Researcher: The target is a DUF86 domain-containing protein from Cellulomonas: MKRTTTDLADDALEHLTLIRRYVGEYGLDEEVALDAVALHLSSALDCIGKMPAADRDAACGSEWPQIRSLRNRIAHGYLWIEADVVRGVVREHLDGLEQRLVALVARPDPDV
The starting binder is a nanobody: EVQLVESGGGLVQAGGSLRLSCVASGITISNRFMAWYRQPPGNERDWVATIRDGRTFYADSVKGRFTVSRDNAKNTLYLQMNSLEPEDTATYYCWDKKDNIWGQGTLVTVSS

The predicted pose of the binder on its target:
């Protein structure tokens, strides 16, 4: 019925995998590729936003307010989304976010 | 039927090294989300390391000392443990996320 934190984290990680593929193939300077990156980033952040607050905070740490603001701007389809903000997230935060999401997926299932 | 079988545990002096193996049957482990966990005596099972999509991730307590890898030809997941400390004493388990299969564990004892 409802997706667990483990399911949501795994879905978010799949989006990050696609981001890495676009960045690896096209770099961060191609506008069309950057649009695809922003879409996948928004989708990953949507998965995280659906988590219970404790799990969301574990994934995002103190950065959640800034991350939520970015996700909302992308989701509202603003054509003026700041490309440098997306580039900054990919350059500076993607690895850390990925590590924290892996830790959430790796957590023992309390129902098992 | 899917099975994971760990081996390679034993008694080792602090500062020593050990390589654990997890041989899989019934599945092909390439491209799977797989992990090592450990359960210290009298404590809960803790995450150690994960391999996913060619990338590796580590708990802070083992980062720089442990390395997870896999050999697709042998269908085997490895954990190379260097600079072992008494706190690394635990039963080590491998885990396959997709089928939620655990091995039976292999005991590592690190003496002073």
């Amino acid at each position: 019925m409802k997706r667990t934190t483990t399911d949501l984290a795994d879905d978010a990680l799949e989006h990050l995998t696609l981001i890495r593929r676009y960045v690896g193939e096209y770099g961060l300077d191609e506008e069309v590729a950057l649009d695809a990156v922003a879409l996948h980033l928004s989708s990953a952040l949507d998965c995280i936003g659906k988590m219970p607050a404790a799990d969301r905070d574990a994934a995002c740490g103190s950065e959640w307010p800034q991350i939520r603001s970015l996700r909302n701007r992308i989701a509202h389809g603003y054509l003026w989304i700041e490309a440098d903000v997306v580039r900054g997230v990919v350059r500076e935060h993607l690895d850390g976010l990925e590590q924290r999401l892996v830790a959430l997926v790796a957590r023992p299932d309390p129902d098992v | 039927e899917v099975q994971l079988v760990e081996s390679g545990g034993g008694l080792v002096q602090a500062g020593g090294s050990l390589r654990l193996s997890c041989v899989a049957s019934g599945i092909t482990i390439s491209n799977r989300f797989m992990a090592w966990y450990r359960q210290p005596p009298g404590n809960e099972r803790d995450w150690v390391a994960t391999i996913r999509d060619g990338r590796t991730f580590y708990a802070d307590s083992v980062k720089g000392r442990f390395t997870v890898s896999r050999d697709n030809a042998k269908n085997t997941l490895y954990l190379q443990m260097n600079s072992l400390e008494p706190e690394d004493t635990a039963t080590y388990y491998c885990w396959d996320k997709k089928d939620n299969i655990w091995g039976q564990g292999t005991l590592v004892t690190v003496s002073s």
Where do they meet?

Modeller: On a mostly helical surface, where the target's L13, V102, A103, V105 and A106 lie among the charged D10, R20, D95 and E98. The binder covers it with CDR2, helped by F33 in CDR1, K97 in CDR3 and the framework's Y37 and W47. Numbering is sequential along each chain, not by an antibody scheme. All structures and binding effects here are computed predictions, not laboratory measurements.

Researcher: What does S30->E do in CDR1?

Modeller: It is predicted to be tolerated. Neither serine nor glutamate keeps a contact with the target. The starting design remains the parent, the best so far, which changes only when a variant ranks better.

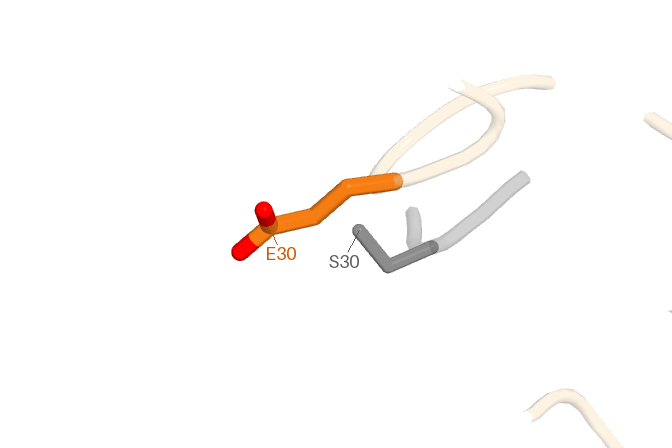
S30->E, with no target residue near enough to draw; close-ups show old side chains gray, new ones orange and target residues blue. Here and below, any dashes link polar atoms that lie close in one sampled model; a bond that most other predictions lack is treated as absent in the text.

Researcher: And K97->Y in CDR3?

Modeller: It ranks level with the parent. Lysine forms a salt bridge with target D10 and lies against V105. Tyrosine cannot be placed reliably, so contacts do not explain the tie.

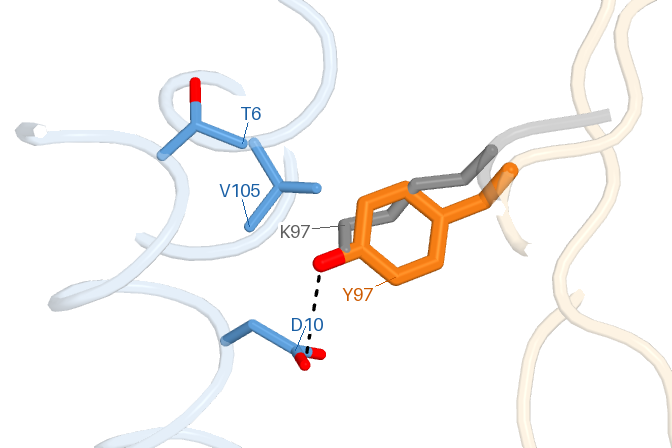
K97->Y beside target T6, D10 and V105.

Researcher: What about R52->W/D53->S/R55->H in CDR2?

Modeller: That ranks worse. In the parent, R52 pairs with target E14, R55 pairs with target D95 and E98, and D53 grazes target T17. The variant's placement is uncertain. Losing the salt bridges may be the cost, but no edit is isolated.

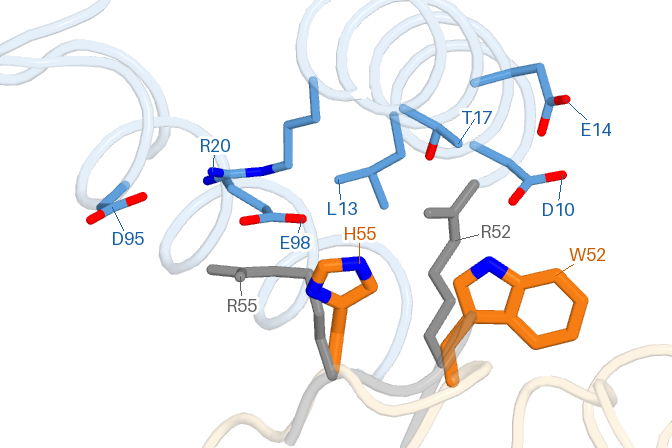
R52->W/R55->H laid onto the parent's pose, with target E14, T17, D95 and E98.

Researcher: How does Y58->L fare?

Modeller: It comes out about even. Tyrosine hydrogen-bonds to target Q99 through its backbone, which may make the side chain less important. Leucine only brushes Q99, while binder D53 gains a hydrogen bond to target T17.

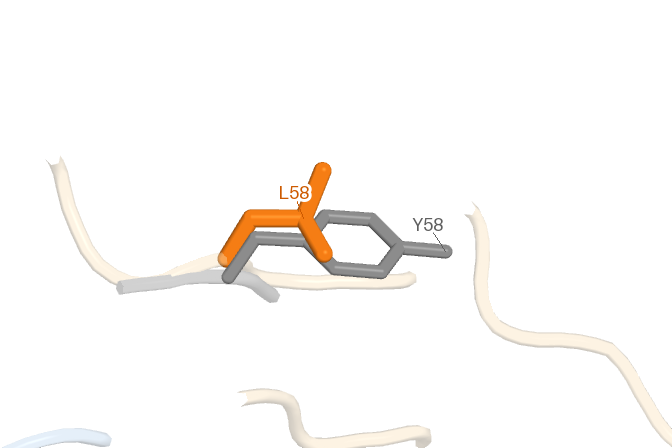
Y58->L, with no target residue close enough to show.

Researcher: And D53->F/R55->I/Y58->F?

Modeller: This combination is predicted to be damaging. Isoleucine cannot reproduce R55's salt bridges, and phenylalanine puts a nonpolar ring where aspartate approached the target's polar T17. Either could matter, though the new contacts are unresolved.

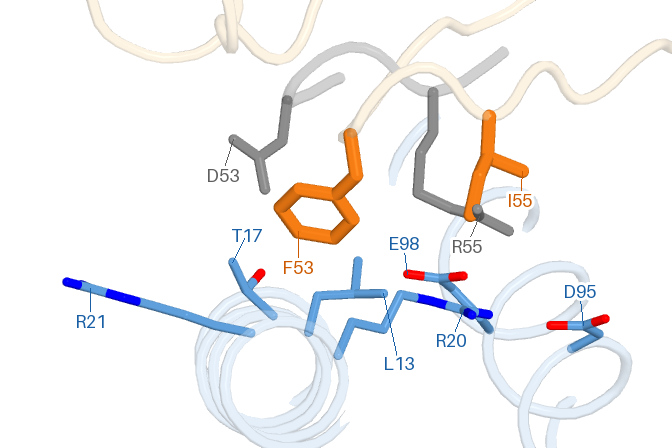
D53->F/R55->I near target T17, R20, D95 and E98.

Researcher: What happens with F57->I, also in CDR2?

Modeller: It ranks lower. The phenylalanine rests on target E98, Q99 and V102. A smaller, branched side chain may cover that stretch of helix less well, although the variant has no dependable pose to confirm it.

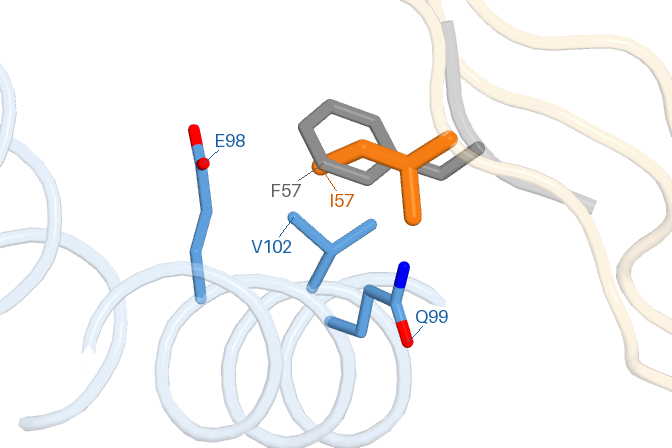
F57->I with target E98, Q99 and V102.

Researcher: What about the binder's W95->R, in CDR3?

Modeller: It ranks far better and becomes the parent. Tryptophan only skims target V105 and A106, whereas arginine reaches target D109 in a salt bridge. Binder D53 also gains a hydrogen bond to T17, and K97 stops resting on D10. The gain may come from the new charge pair, from removing a bulky ring that contributes little, or from both.

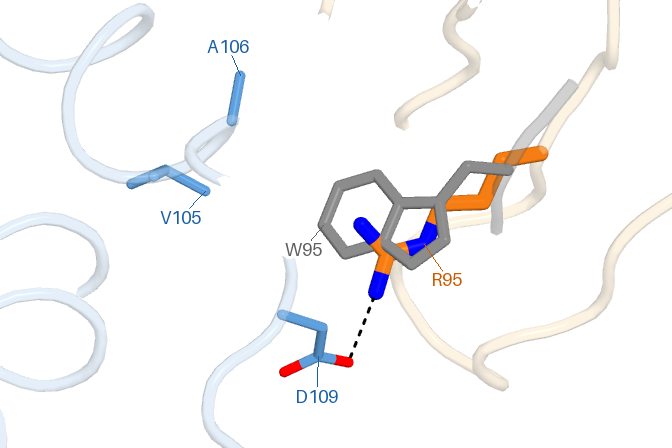
W95->R with target V105, A106 and D109.

Researcher: On that parent, what does K97->N do?

Modeller: The ranking hardly moves. Lysine leans on target V105, while asparagine just grazes V105 and A106, and binder R52 loses its salt bridge to E14. Neither of those old contacts appears essential.

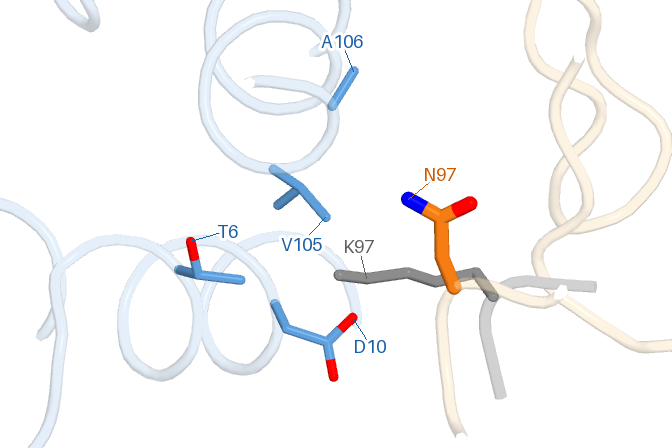
K97->N near target D10, V105 and A106.

Researcher: And T50->Y in CDR2?

Modeller: It comes out ahead in the prediction and is carried forward. Threonine touches target V102, and tyrosine spans both V102 and V105, plausibly covering more nonpolar surface. Binder R52 also gains a salt bridge to D10 and a hydrogen bond to its backbone, while binder F33 leaves V105 and F57 leaves Q99. The benefit may therefore extend beyond the ring itself.

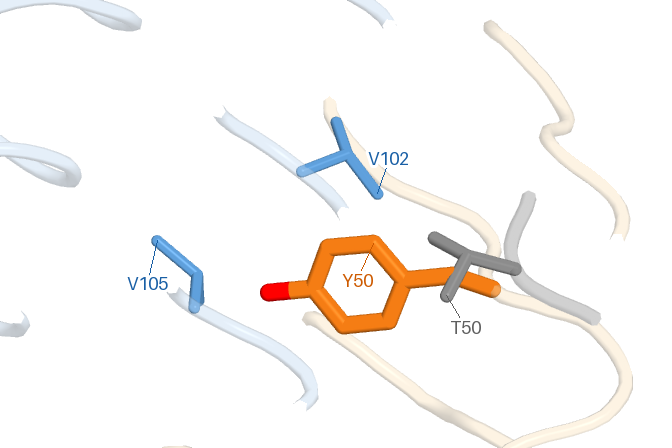
T50->Y with target V102 and V105.

Researcher: How about F33->N in CDR1?

Modeller: It is predicted to be tolerated, but is not kept. Phenylalanine has no lasting target contact in this parent, and neither does asparagine.

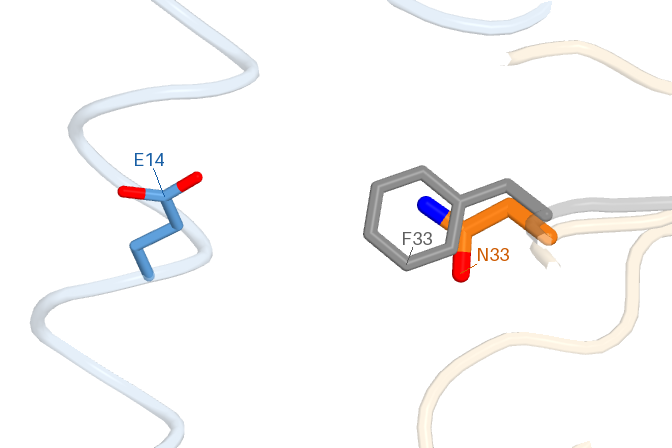
F33->N near target E14.

Researcher: And K97->H?

Modeller: This ranks about the same, so the parent stands. Both side chains lie against target V105. Histidine trades lysine's hydrogen bond to the V105 backbone for one to target D10, apparently an even exchange.

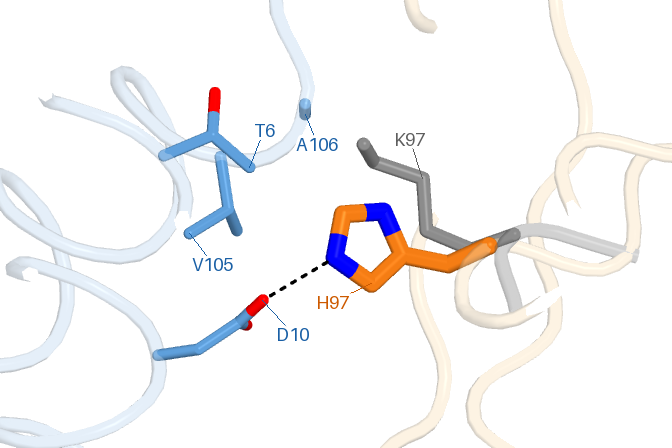
K97->H beside target D10, V105 and A106.

Researcher: What does Y50->D/D53->E/Y58->I give?

Modeller: It ranks far worse. The parent's Y50 covers two target valines, D53 hydrogen-bonds to T17, and the Y58 backbone bonds to Q99. No trustworthy arrangement emerges for the variant. Burying a carboxylate against valines would be costly, but the other edits may share the blame.

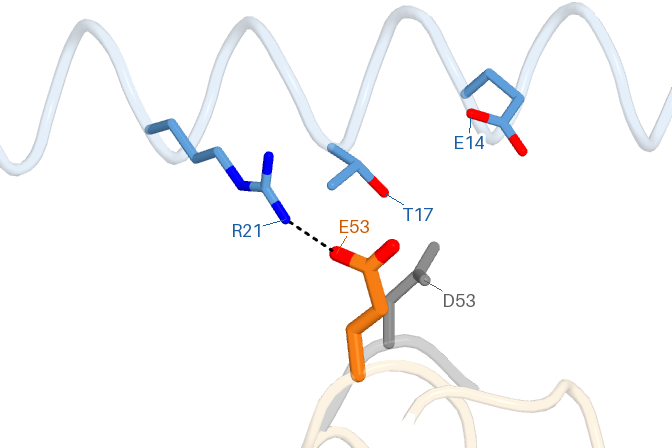
D53->E with target E14, T17 and R21.

Researcher: What about F33->Y?

Modeller: It comes out level. Tyrosine adds a hydrogen bond to target E14 where phenylalanine has no stable contact. Such a bond may do little more than replace one to water.

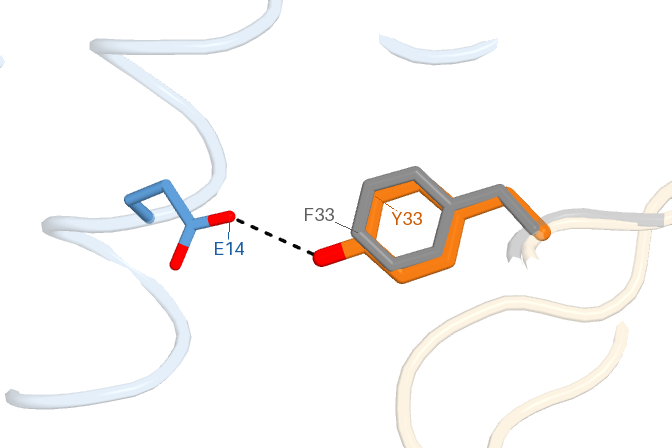
F33->Y beside target E14.

Researcher: And F33->N/Y50->T/K97->H together?

Modeller: That ranks higher and becomes the parent. N33 now brushes target V105, T50 keeps V102 but gives up V105, and H97 hydrogen-bonds to D10 while resting on V105. Binder R52 loses its bond to the D10 backbone. Two of these edits are neutral alone and the third reverses an earlier gain, so the benefit seems to depend on the combination. The contacts do not show why.

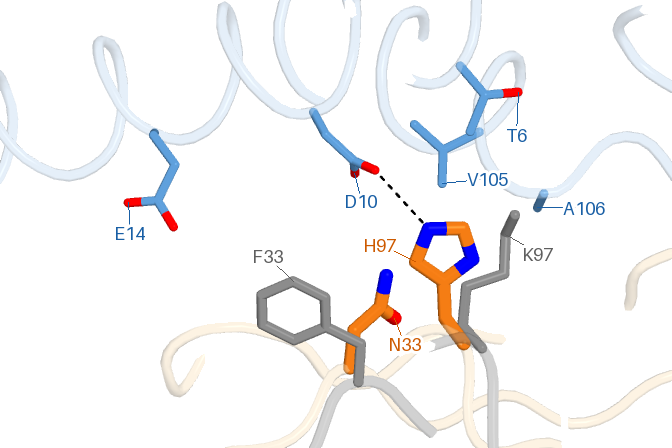
F33->N/K97->H with target D10, E14, V105 and A106.

Researcher: From there, how does F57->L do?

Modeller: It comes out behind in the prediction. Phenylalanine contacts target E98 and V102, and leucine touches both plus Q99, so no lost contact explains it. Since isoleucine also ranks lower, the flat aromatic shape may be what suits this surface.

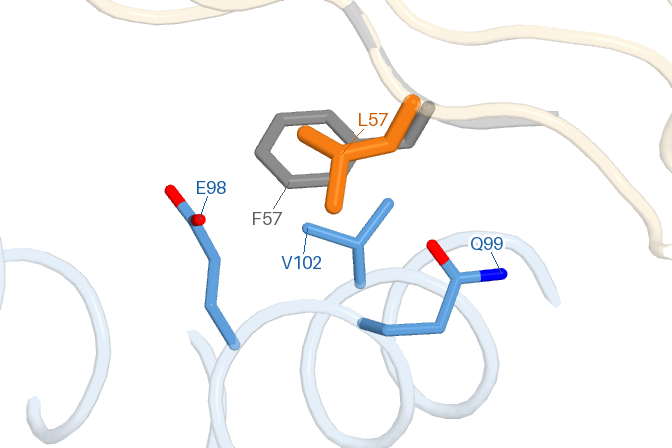
F57->L with target E98, Q99 and V102.

Researcher: And the binder's R95->H?

Modeller: It is predicted to be tolerated, and arginine stays. In this parent arginine merely skims target V105 and A106, without the D109 salt bridge, and histidine makes no persistent contact. That suggests the earlier gain owes something to removing tryptophan.

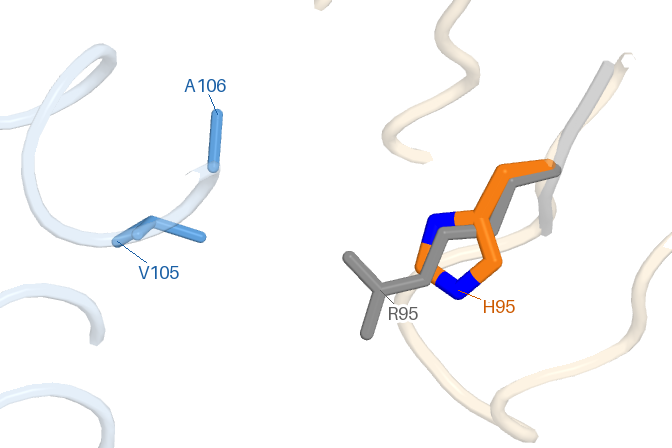
R95->H near target V105 and A106.

Researcher: What about R52->L/R55->Y/Y58->S?

Modeller: It ranks far lower. The edits remove the charges that pair R52 with target D10 and R55 with target D95 and E98, whereas Y58 bonds through its backbone. The variant cannot be positioned with confidence, so lost charge pairing is only a likely cause.

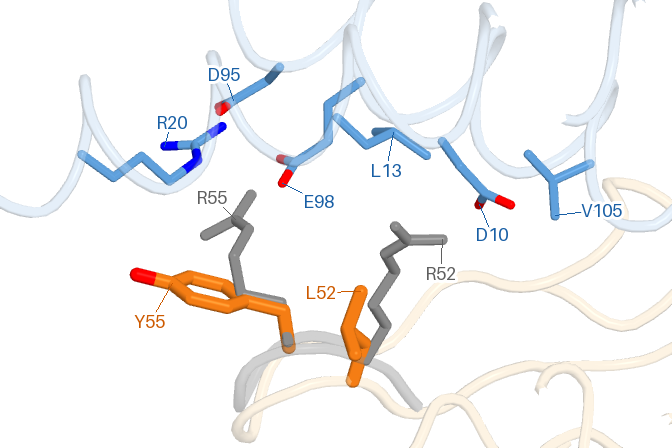
R52->L/R55->Y laid onto the parent's pose, with target D10, L13, D95 and E98.

Researcher: And R55->N alone?

Modeller: It is predicted to be severely damaging. Arginine bridges target D95 and E98 despite lying against the like-charged R20, while asparagine scarcely reaches E98. This isolates position 55, and suggests that it needs length and positive charge.

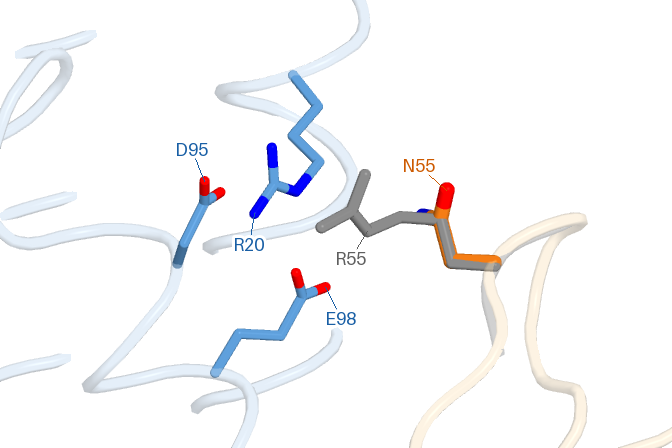
R55->N with target R20, D95 and E98.

Researcher: What does T50->I do?

Modeller: It ranks worse. Both side chains sit against target V102, but with isoleucine the binder's W47 loses its own contact there. Size alone is an unlikely cause, given the tyrosine result. Isoleucine's shape may disturb its neighbour.

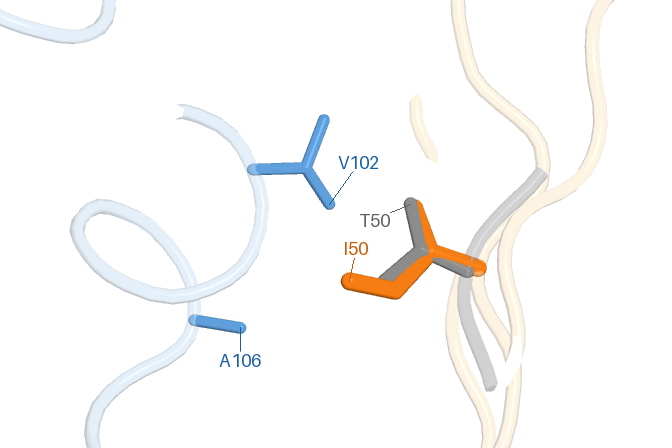
T50->I with target V102 and A106.

Researcher: Which design is best overall?

Modeller: The one carrying F33->N/W95->R/K97->H, with threonine restored at 50. It ranks far better than the start, and its predicted interface is moderately confident: EVQLVESGGGLVQAGGSLRLSCVASGITISNRNMAWYRQPPGNERDWVATIRDGRTFYADSVKGRFTVSRDNAKNTLYLQMNSLEPEDTATYYCRDHKDNIWGQGTLVTVSS

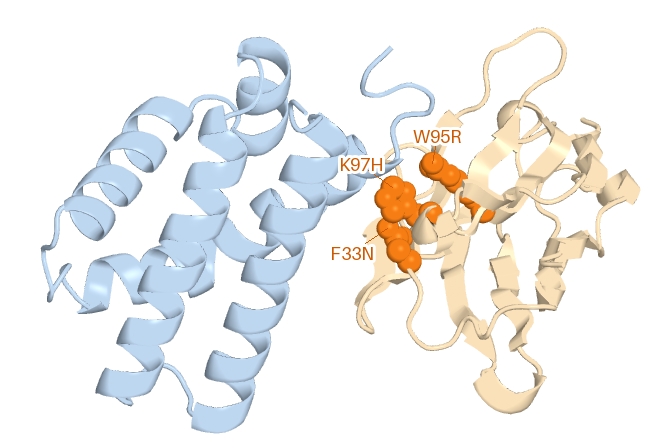
The final complex, with the target pale blue, the binder pale orange and side chains that differ from the start as orange spheres.

Researcher: So what does this target want from a binder?

Modeller: The predictions favor an interface carried by CDR2. The clearest needs are a long, positive side chain at 55 for target D95 and E98, and an aromatic ring at 57 over E98 and V102. Binder R52 pairs with target D10 and D53 bonds to T17, though neither is edited alone. Framework Y37 and W47 cover the nonpolar patch around target A106.

Binder position 50 takes threonine or tyrosine depending on its neighbours, and 95 does better with arginine than tryptophan, with histidine a tolerated substitute. Positions 30, 33, 58 and 97 are more forgiving. The predictions disfavor stripping CDR2 of its arginines, putting leucine or isoleucine at 57, and putting isoleucine or, less certainly, aspartate at 50.